Researcher: The target is Large polyvalent protein-associated domain-containing protein: MSKEANEVVLCVSNAYQKKFYLNENFNGLPQSIRDELKIMCVIYTEDIGGVLELVYDEAGNLELRTSCKEGDFCYDEIGSVLKIKQLRNEKRELLEALEMYYKVLYLGEGLEALDEEEKDE
The starting nanobody is: EVQLVESGGGVVQPGGSLRLSCAASGFRLILYMMSWVRQAPGKGPEWVSRIFVLADATYYADSVKGRFTISRDNSKNTLYLQMNSLRPEDTALYYCARWKLGGISILSSSQGTLVTVSS

Modelled complex:
Amino acid sequence: MSKEANEVVLCVSNAYQKKFYLNENFNGLPQSIRDELKIMCVIYTEDIGGVLELVYDEAGNLELRTSCKEGDFCYDEIGSVLKIKQLRNEKRELLEALEMYYKVLYLGEGLEALDEEEKDE
Amino acid sequence: EVQLVESGGGVVQPGGSLRLSCAASGFRLILYMMSWVRQAPGKGPEWVSRIFVLADATYYADSVKGRFTISRDNSKNTLYLQMNSLRPEDTALYYCARWKLGGISILSSSQGTLVTVSS
């Protein structure tokens, strides 16, 4: 059973390698948004260390997944959790927009709500 | 503070063209689904056009398809409606609206600009 069959990585920042990666399938995002993702993720890993991945789960929800390499005993796991909560709050609009973008355009959800023909009785 | 300020309305002859603008402040226009809505005198509001979040996927009411084009300029945080081949029945107050992310309700809208199409 493949663990990756229904999940899609959006981007990754890795403090150990000092690299950022954006999945090429998302090169259609506006340049300013791609730049903002890079800045957000790189600042996180510069401050906290480790690896930050933004991943769409099976339902299309965007998860911020953190990890550290084996032997990184200075990694602050509690600080990581608190900073991710802060990021979700500060970037709420961006993260919600990225979820809707993926759910509608990649998973095919939601467009029927845009029809004028539906009326509440 | 969230504001939507529209402009570009006026009087035009049938077959003419107008471009409406809606300048946004207090939020990032590209992060929301945006729409143009019109209301003719004595009638209820009518959706005209919508543009999707982060993308150029656009939607139009049947009455305006092929004549109207919605667009946005992210550098100016401004939404546009290009209206071509205008007809008298397009006469209405036009306003732009910001939609709730993932929902069907309006979060905010502009005051409106009058478009009058008459000979």
């Amino acid at each position: 059973m493949s663990k990756e069959a229904n999940e899609v990585v959006l981007c990754v920042s890795n403090a150990y390698q000092k690299k950022f990666y954006l999945n090429e399938n998302f090169n259609g995002l506006p340049q300013s948004i791609r730049d903002e993702l890079k800045i957000m993720c790189v600042i996180y890993t510069e401050d906290i260390g480790g690896v930050l991945e933004l991943v769409y789960d099976e339902a299309g929800n965007l998860e911020l997944r953190t990890s550290c390499k084996e032997g990184d005993f200075c990694y602050d796991e509690i600080g990581s959790v608190l900073k991710i909560k802060q990021l979700r709050n500060e970037k709420r609009e961006l993260l919600e927009a990225l979820e809707m973008y993926y759910k509608v355009l990649y998973l095919g959800e939601g467009l029927e709500a845009l029809d004028e023909e539906e009326k509440d009785e | 503070e969230v504001q939507l300020v529209e402009s570009g309305g006026g009087v035009v002859q049938p077959g003419g063209s107008l471009r409406l603008s809606c300048a946004a402040s207090g939020f990032r226009l590209i992060l929301y689904m945006m729409s143009w809505v019109r209301q003719a005198p004595g009638k209820g509001p009518e959706w005209v056009s919508r543009i999707f979040v982060l993308a150029d996927a656009t939607y139009y009411a049947d009455s305006v398809k092929g004549r109207f084009t919605i667009s946005r300029d992210n550098s100016k945080n401004t939404l546009y409606l290009q209206m071509n081949s205008l007809r008298p029945e397009d006469t209405a107050l036009y306003y732009c609206a910001r939609w709730k992310l993932g929902g069907i309700s309006i979060l905010s809208s502009s005051q409106g600009t009058l478009v009058t199409v008459s000979s």

Modeller: All structures and binding outcomes here are predictions, with no measurements behind them.

Researcher: Numbering sequentially along each chain, what do the binder mutations R50G, L54D, L101F and G102A do?

Modeller: They make a far poorer predicted binder, which docks differently. L54, in the binder's CDR2 loop, normally fills a hydrophobic patch formed by target L29, I33, A97, L98 and Y101. Aspartate suits that patch badly, and instead makes a backbone hydrogen bond to target E93, close to a like charge. Binder position 50 also loses its hydrogen bond to the backbone of target L114, so several changes may contribute.

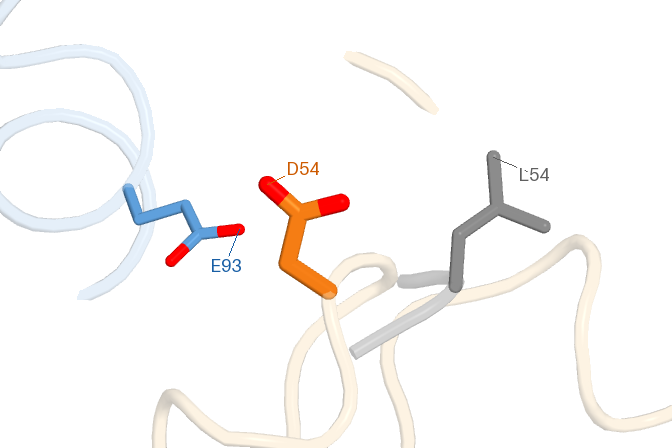
L54D near target E93, with the old binder laid onto the new pose, the old side chain gray, the new one orange and target residues blue. These views use one predicted model apiece and draw its polar contacts as dashes; a bond that most other predictions lack is treated as absent in the text.

Researcher: What about L54W with G102I?

Modeller: This mutant is a far poorer predicted binder than the start, with no reliable placement on the target. Tryptophan is hydrophobic but may be too big for the leucine's patch. Isoleucine could also restrict the CDR3 loop, where glycine only grazes target M100.

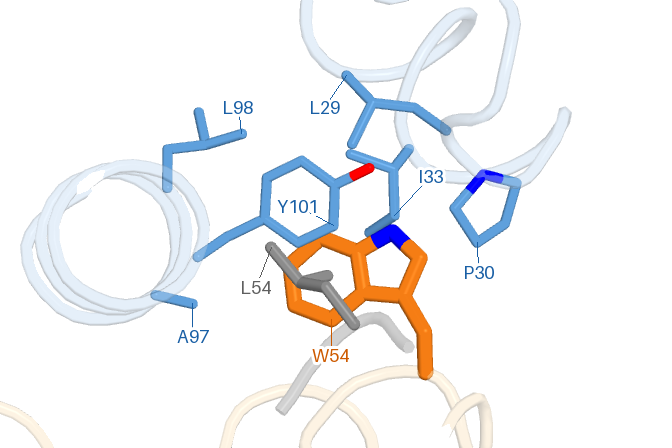
L54W with target L29, P30, I33, A97, L98 and Y101.

Researcher: And Y32R, R50I, Y59I and L101Y?

Modeller: The result is a much poorer predicted binder. The original residues hydrogen-bond to target E93 and L114 and rest against target L111 and E96. The mutant's pose is too uncertain to show which replacement matters.

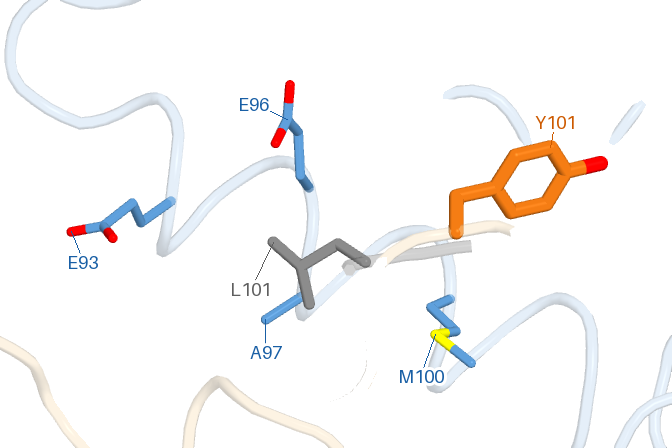
L101Y laid onto the earlier pose, with target E93, E96, A97 and M100.

Researcher: How do L31I and Y32S, in CDR1, fare?

Modeller: They give a comparable predicted binder, so the start stays. Isoleucine keeps leucine's contacts with target E93, L94 and A97. Serine gives up tyrosine's hydrogen bond to target E93, but binder R98 forms a salt bridge with that glutamate, which may compensate.

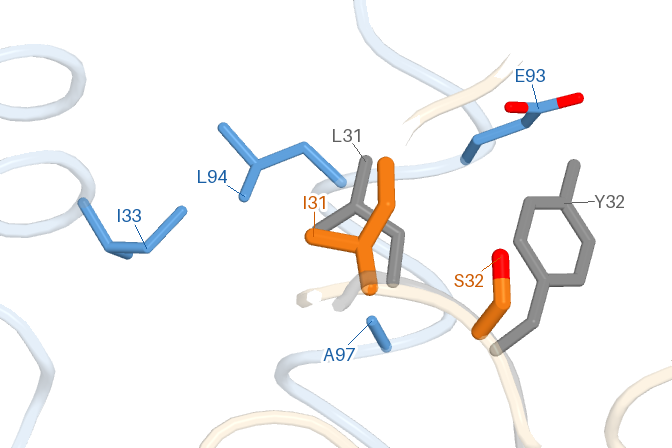
L31I and Y32S with target I33, E93, L94 and A97.

Researcher: What happens with R50W and V53W?

Modeller: That is a far poorer predicted binder, lacking a dependable pose. Binder V53 lies against target A97 and M100, where a large ring may not fit, and the arginine that bonds to target L114 is gone too.

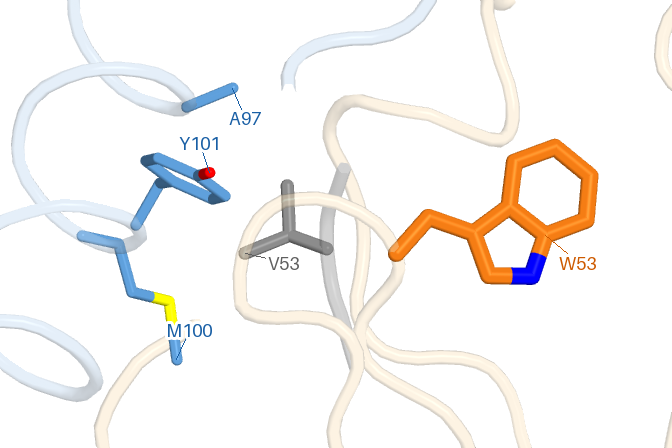
V53W laid onto the earlier pose, with target A97, M100 and Y101.

Researcher: What of L31I, A55V, Y59E and G102Y?

Modeller: Together they make a much poorer predicted binder, with no settled placement. L31I is tolerated alongside Y32S, so suspicion falls on the others. Y59E, for example, puts a charge where a ring covers hydrophobic target L111.

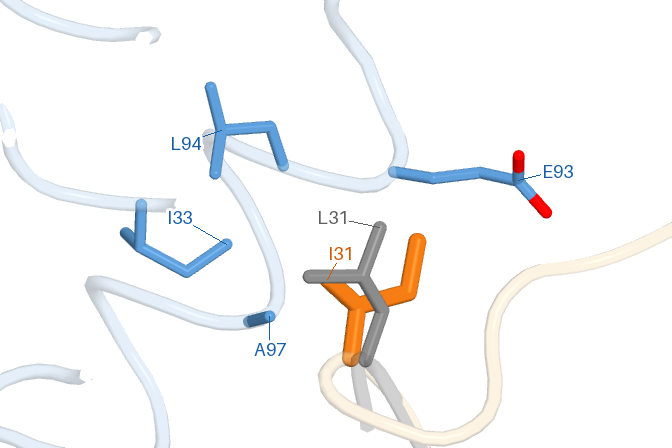
L31I laid onto the earlier pose, with target I33, E93, L94 and A97.

Researcher: And A55V with R98G?

Modeller: This is a poorer predicted binder. Valine keeps alanine's contact with target Y101 and adds target L105, but the pose shifts. Binder V53 leaves target A97 and M100, and binder L54 also leaves A97. Binder R98 only brushes target E93 beforehand, so if its removal matters, it may be through loosening the base of CDR3.

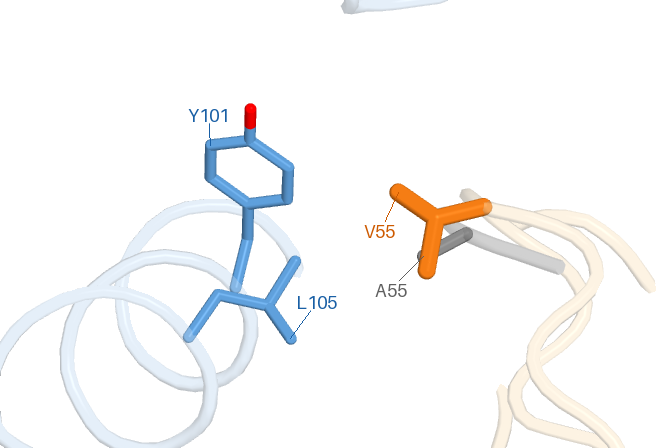
A55V with target Y101 and L105.

Researcher: How does the mutant with L31V, R50M, L101N and G102Y do?

Modeller: It is a far poorer predicted binder, and its position is unresolved. Methionine cannot supply arginine's side-chain hydrogen bond, asparagine makes the residue beside target E96 polar, and tyrosine adds bulk to CDR3. Their effects cannot be separated.

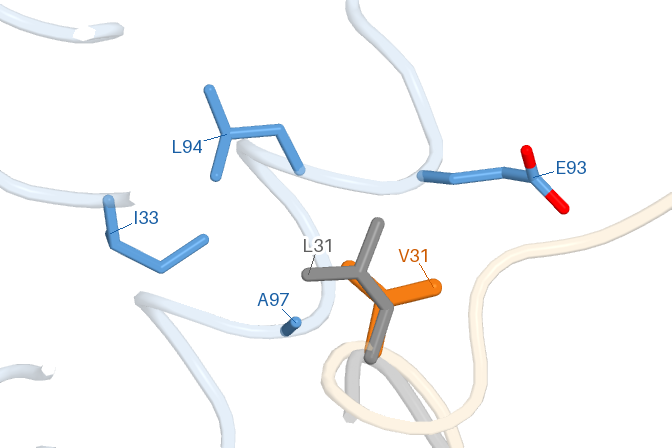
L31V laid onto the earlier pose, with target I33, E93, L94 and A97.

Researcher: What about L31R and L54Y?

Modeller: They yield a much poorer predicted binder with no trustworthy pose. Both leucines sit against the target helix around A97. A long charged side chain and a broad ring may each fit that largely nonpolar surface badly.

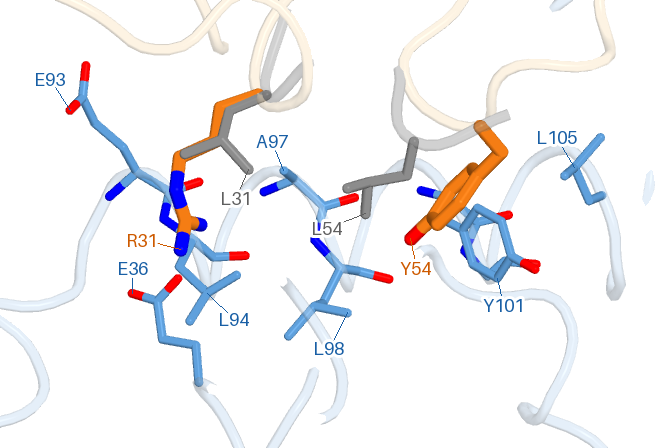
L54Y and L31R laid onto the earlier pose, with target residues including E93, L94, A97 and Y101.

Researcher: And F52L, Y59F, L101K and I104L?

Modeller: As a predicted binder it is about level with the start, which remains the best design so far. In a shifted pose, binder L52 keeps target M100, V104 and L105, while binder V53 takes over target Y101. Binder F59 loses target L111 and binder K101 scarcely reaches target E96, perhaps offset by a backbone hydrogen bond between binder L104 and target D115.

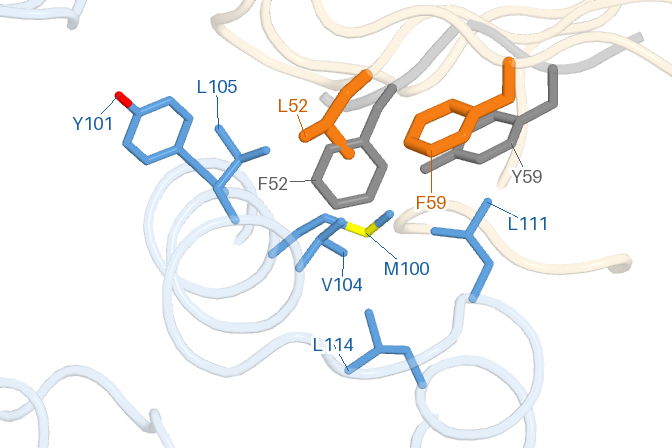
F52L and Y59F with target M100, Y101, V104, L105, L111 and L114.

Researcher: What do M33L and I104L do?

Modeller: They make a better predicted binder, and both are carried forward. Binder L33 touches target L114 more lightly than methionine does, and binder position 104, in CDR3, moves from target A113 to E117. Both mutations change shape while staying hydrophobic, but the contacts do not clearly explain the gain.

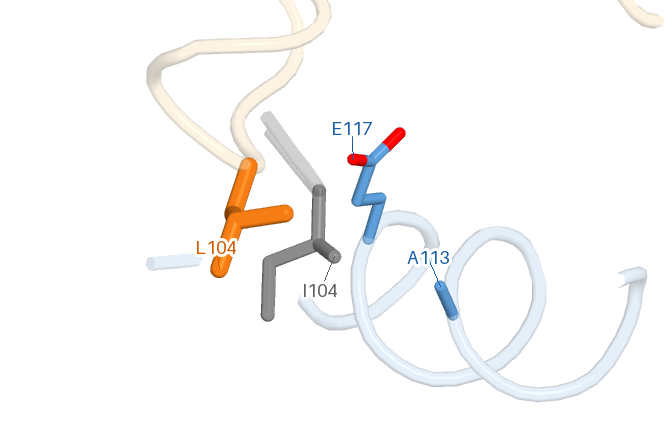
I104L with target A113 and E117.

Researcher: On that background, what about L31V and G102K?

Modeller: This is a better predicted binder and becomes the best design so far. The smaller valine keeps target E93 and A97 but loses L94, while lysine just skims target E96. The pose shifts, bringing binder L33 and R50 to target L111 and framework residue W47 to target E112, while binder F52 leaves target V104 and L105. The benefit may come from this reseating.

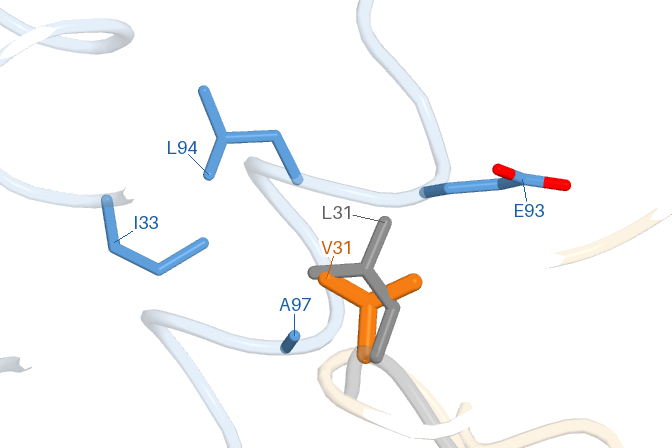
L31V with target I33, E93, L94 and A97.

Researcher: And V31I with Y32S?

Modeller: The mutant is a similar predicted binder and is not kept. Isoleucine covers target E93 and A97 just as valine does. Binder R98 again pairs with target E93 once the tyrosine is gone.

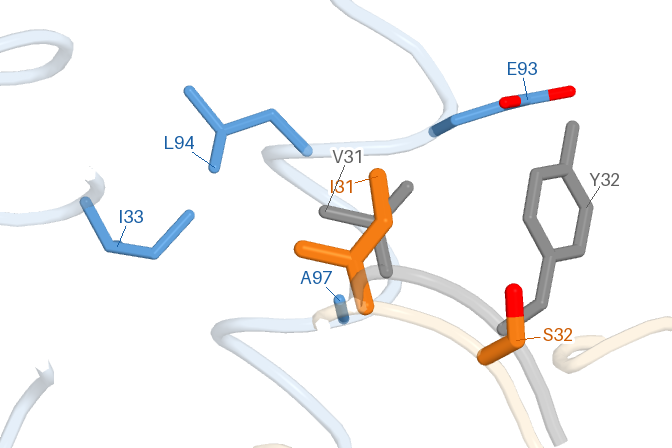
V31I and Y32S with target I33, E93, L94 and A97.

Researcher: What if R28P and L29I accompany V31I and Y32S?

Modeller: Then it is a far poorer predicted binder than the best design so far. Since V31I with Y32S is neutral, the added pair is implicated. Proline removes the salt bridge to target E36 and may distort CDR1. Binder position 29 has no lasting target contact either way, but could support the loop. The pose shifts, separating binder L33 and W47 from target L111 and E112.

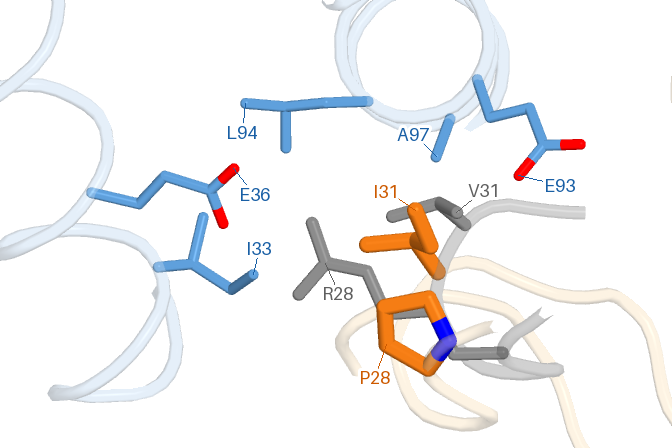
V31I and R28P with target I33, E36, E93, L94 and A97.

Researcher: How about R28N, R50L, L54T and A55T?

Modeller: A much poorer predicted binder results, with no convincing pose. It lacks the arginines that engage target E36 and the L111 backbone. It also puts polar threonines where nonpolar side chains meet the surface around target Y101, which probably adds to the cost.

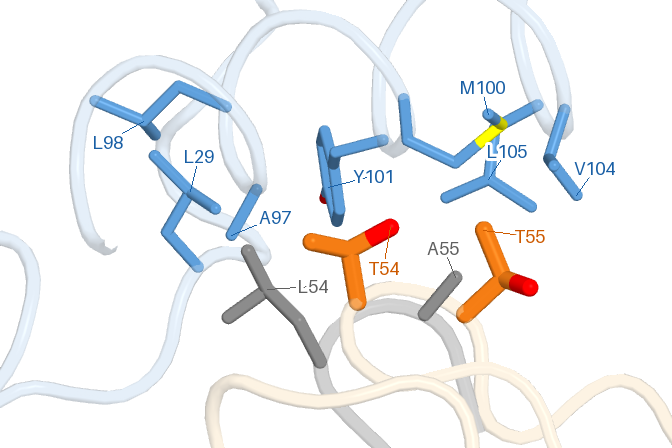
L54T and A55T laid onto the earlier pose, with target residues including L29, A97, Y101 and L105.

Researcher: And I30E with Y32S?

Modeller: That gives a poorer predicted binder. Binder I30 rests on target P30 and I33; glutamate keeps I33 and hydrogen-bonds to target S32, but loses P30. Since Y32S is tolerated elsewhere, the new bond probably fails to repay the lost hydrophobic packing.

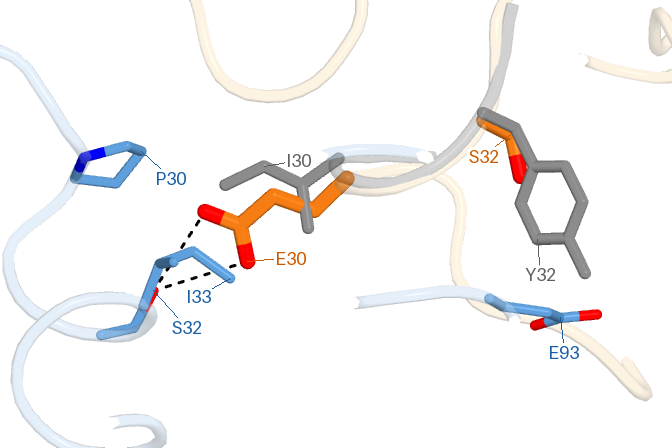
I30E and Y32S with target P30, S32, I33 and E93.

Researcher: What do Y32S, A57I, K100D and G103P do?

Modeller: They produce a better predicted binder, and all are kept. Binder I57 reaches target L105, whereas alanine only brushes target V104. Binder D100 replaces a lysine with no stable contact and forms a salt bridge with target R92, though near the like charge of target E96. Binder S32 releases target E93, which binder R98 takes up. Binder P103 has no steady partner but may stiffen CDR3. No single mutation can be credited.

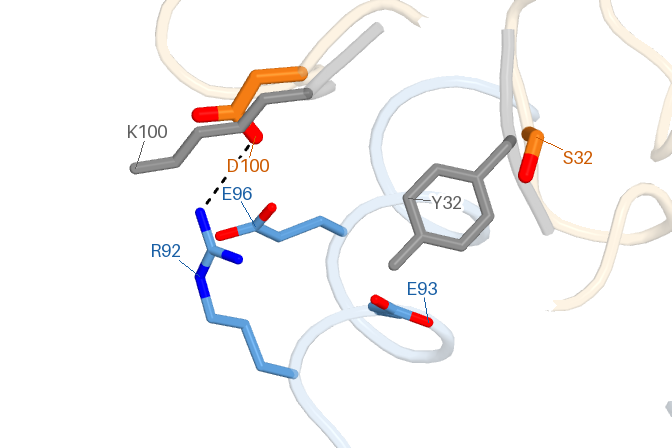
K100D and Y32S with target R92, E93 and E96.

Researcher: And R50M with A55W?

Modeller: This mutant is a far poorer predicted binder that cannot be placed reliably. Methionine cannot reproduce arginine's hydrogen bond to the backbone of target L111, and tryptophan may crowd the space alanine occupies against target Y101 and L105.

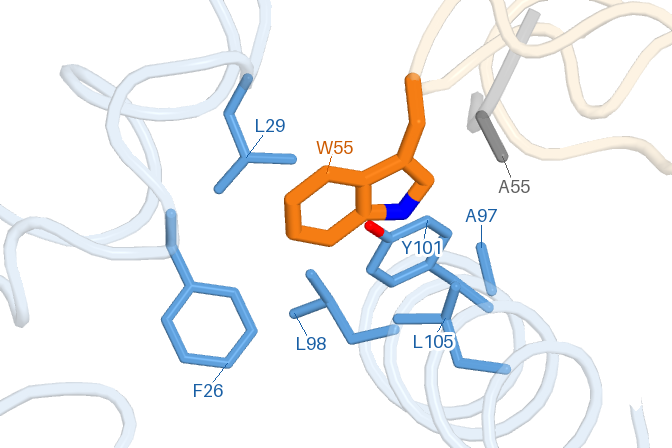
A55W with target F26, L29, A97, L98, Y101 and L105.

Researcher: Which design is best overall?

Modeller: The one carrying L31V, Y32S, M33L, A57I, K100D, G102K, G103P and I104L is a far better predicted binder than the start, with a confidently modelled interface. Its sequence is: EVQLVESGGGVVQPGGSLRLSCAASGFRLIVSLMSWVRQAPGKGPEWVSRIFVLADITYYADSVKGRFTISRDNSKNTLYLQMNSLRPEDTALYYCARWDLKPLSILSSSQGTLVTVSS

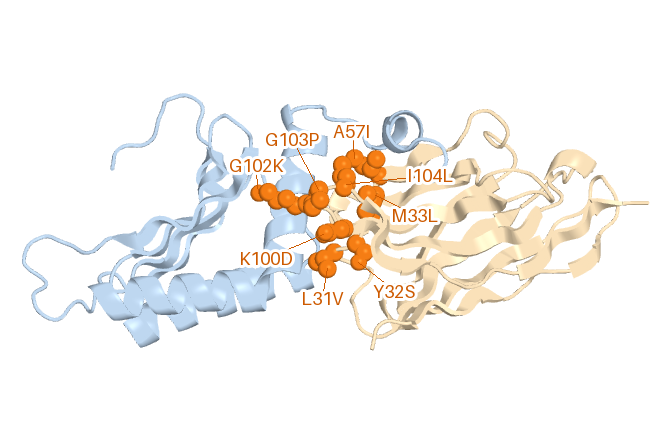
The whole final complex, with the target pale blue, the binder pale orange and side chains that differ from the start as orange spheres.

Researcher: What does this target want from a binder?

Modeller: The predictions favor a closely fitted hydrophobic center. Binder L54 sits among target L29, P30, I33, A97, L98 and Y101, with binder F52 on target M100 and Y101, and a small A55 and an aliphatic I57 against target L105. Aliphatic side chains at binder positions 30, 31, 33, 101 and 104 extend that surface.

Around it they favor complementary charges: binder R28 with target E36, binder R98 with target E93, binder D100 with target R92, and binder K102 with target E99. Binder R50 and Y59 hydrogen-bond to the backbone of target L111, while binder position 32 can be small.

They argue against replacing binder R28, R50 or L54, enlarging binder A55, or putting a charge at binder positions 30 or 31. Every such mutant is a poorer predicted binder, although each carries other mutations too, so the individual warnings remain inferences.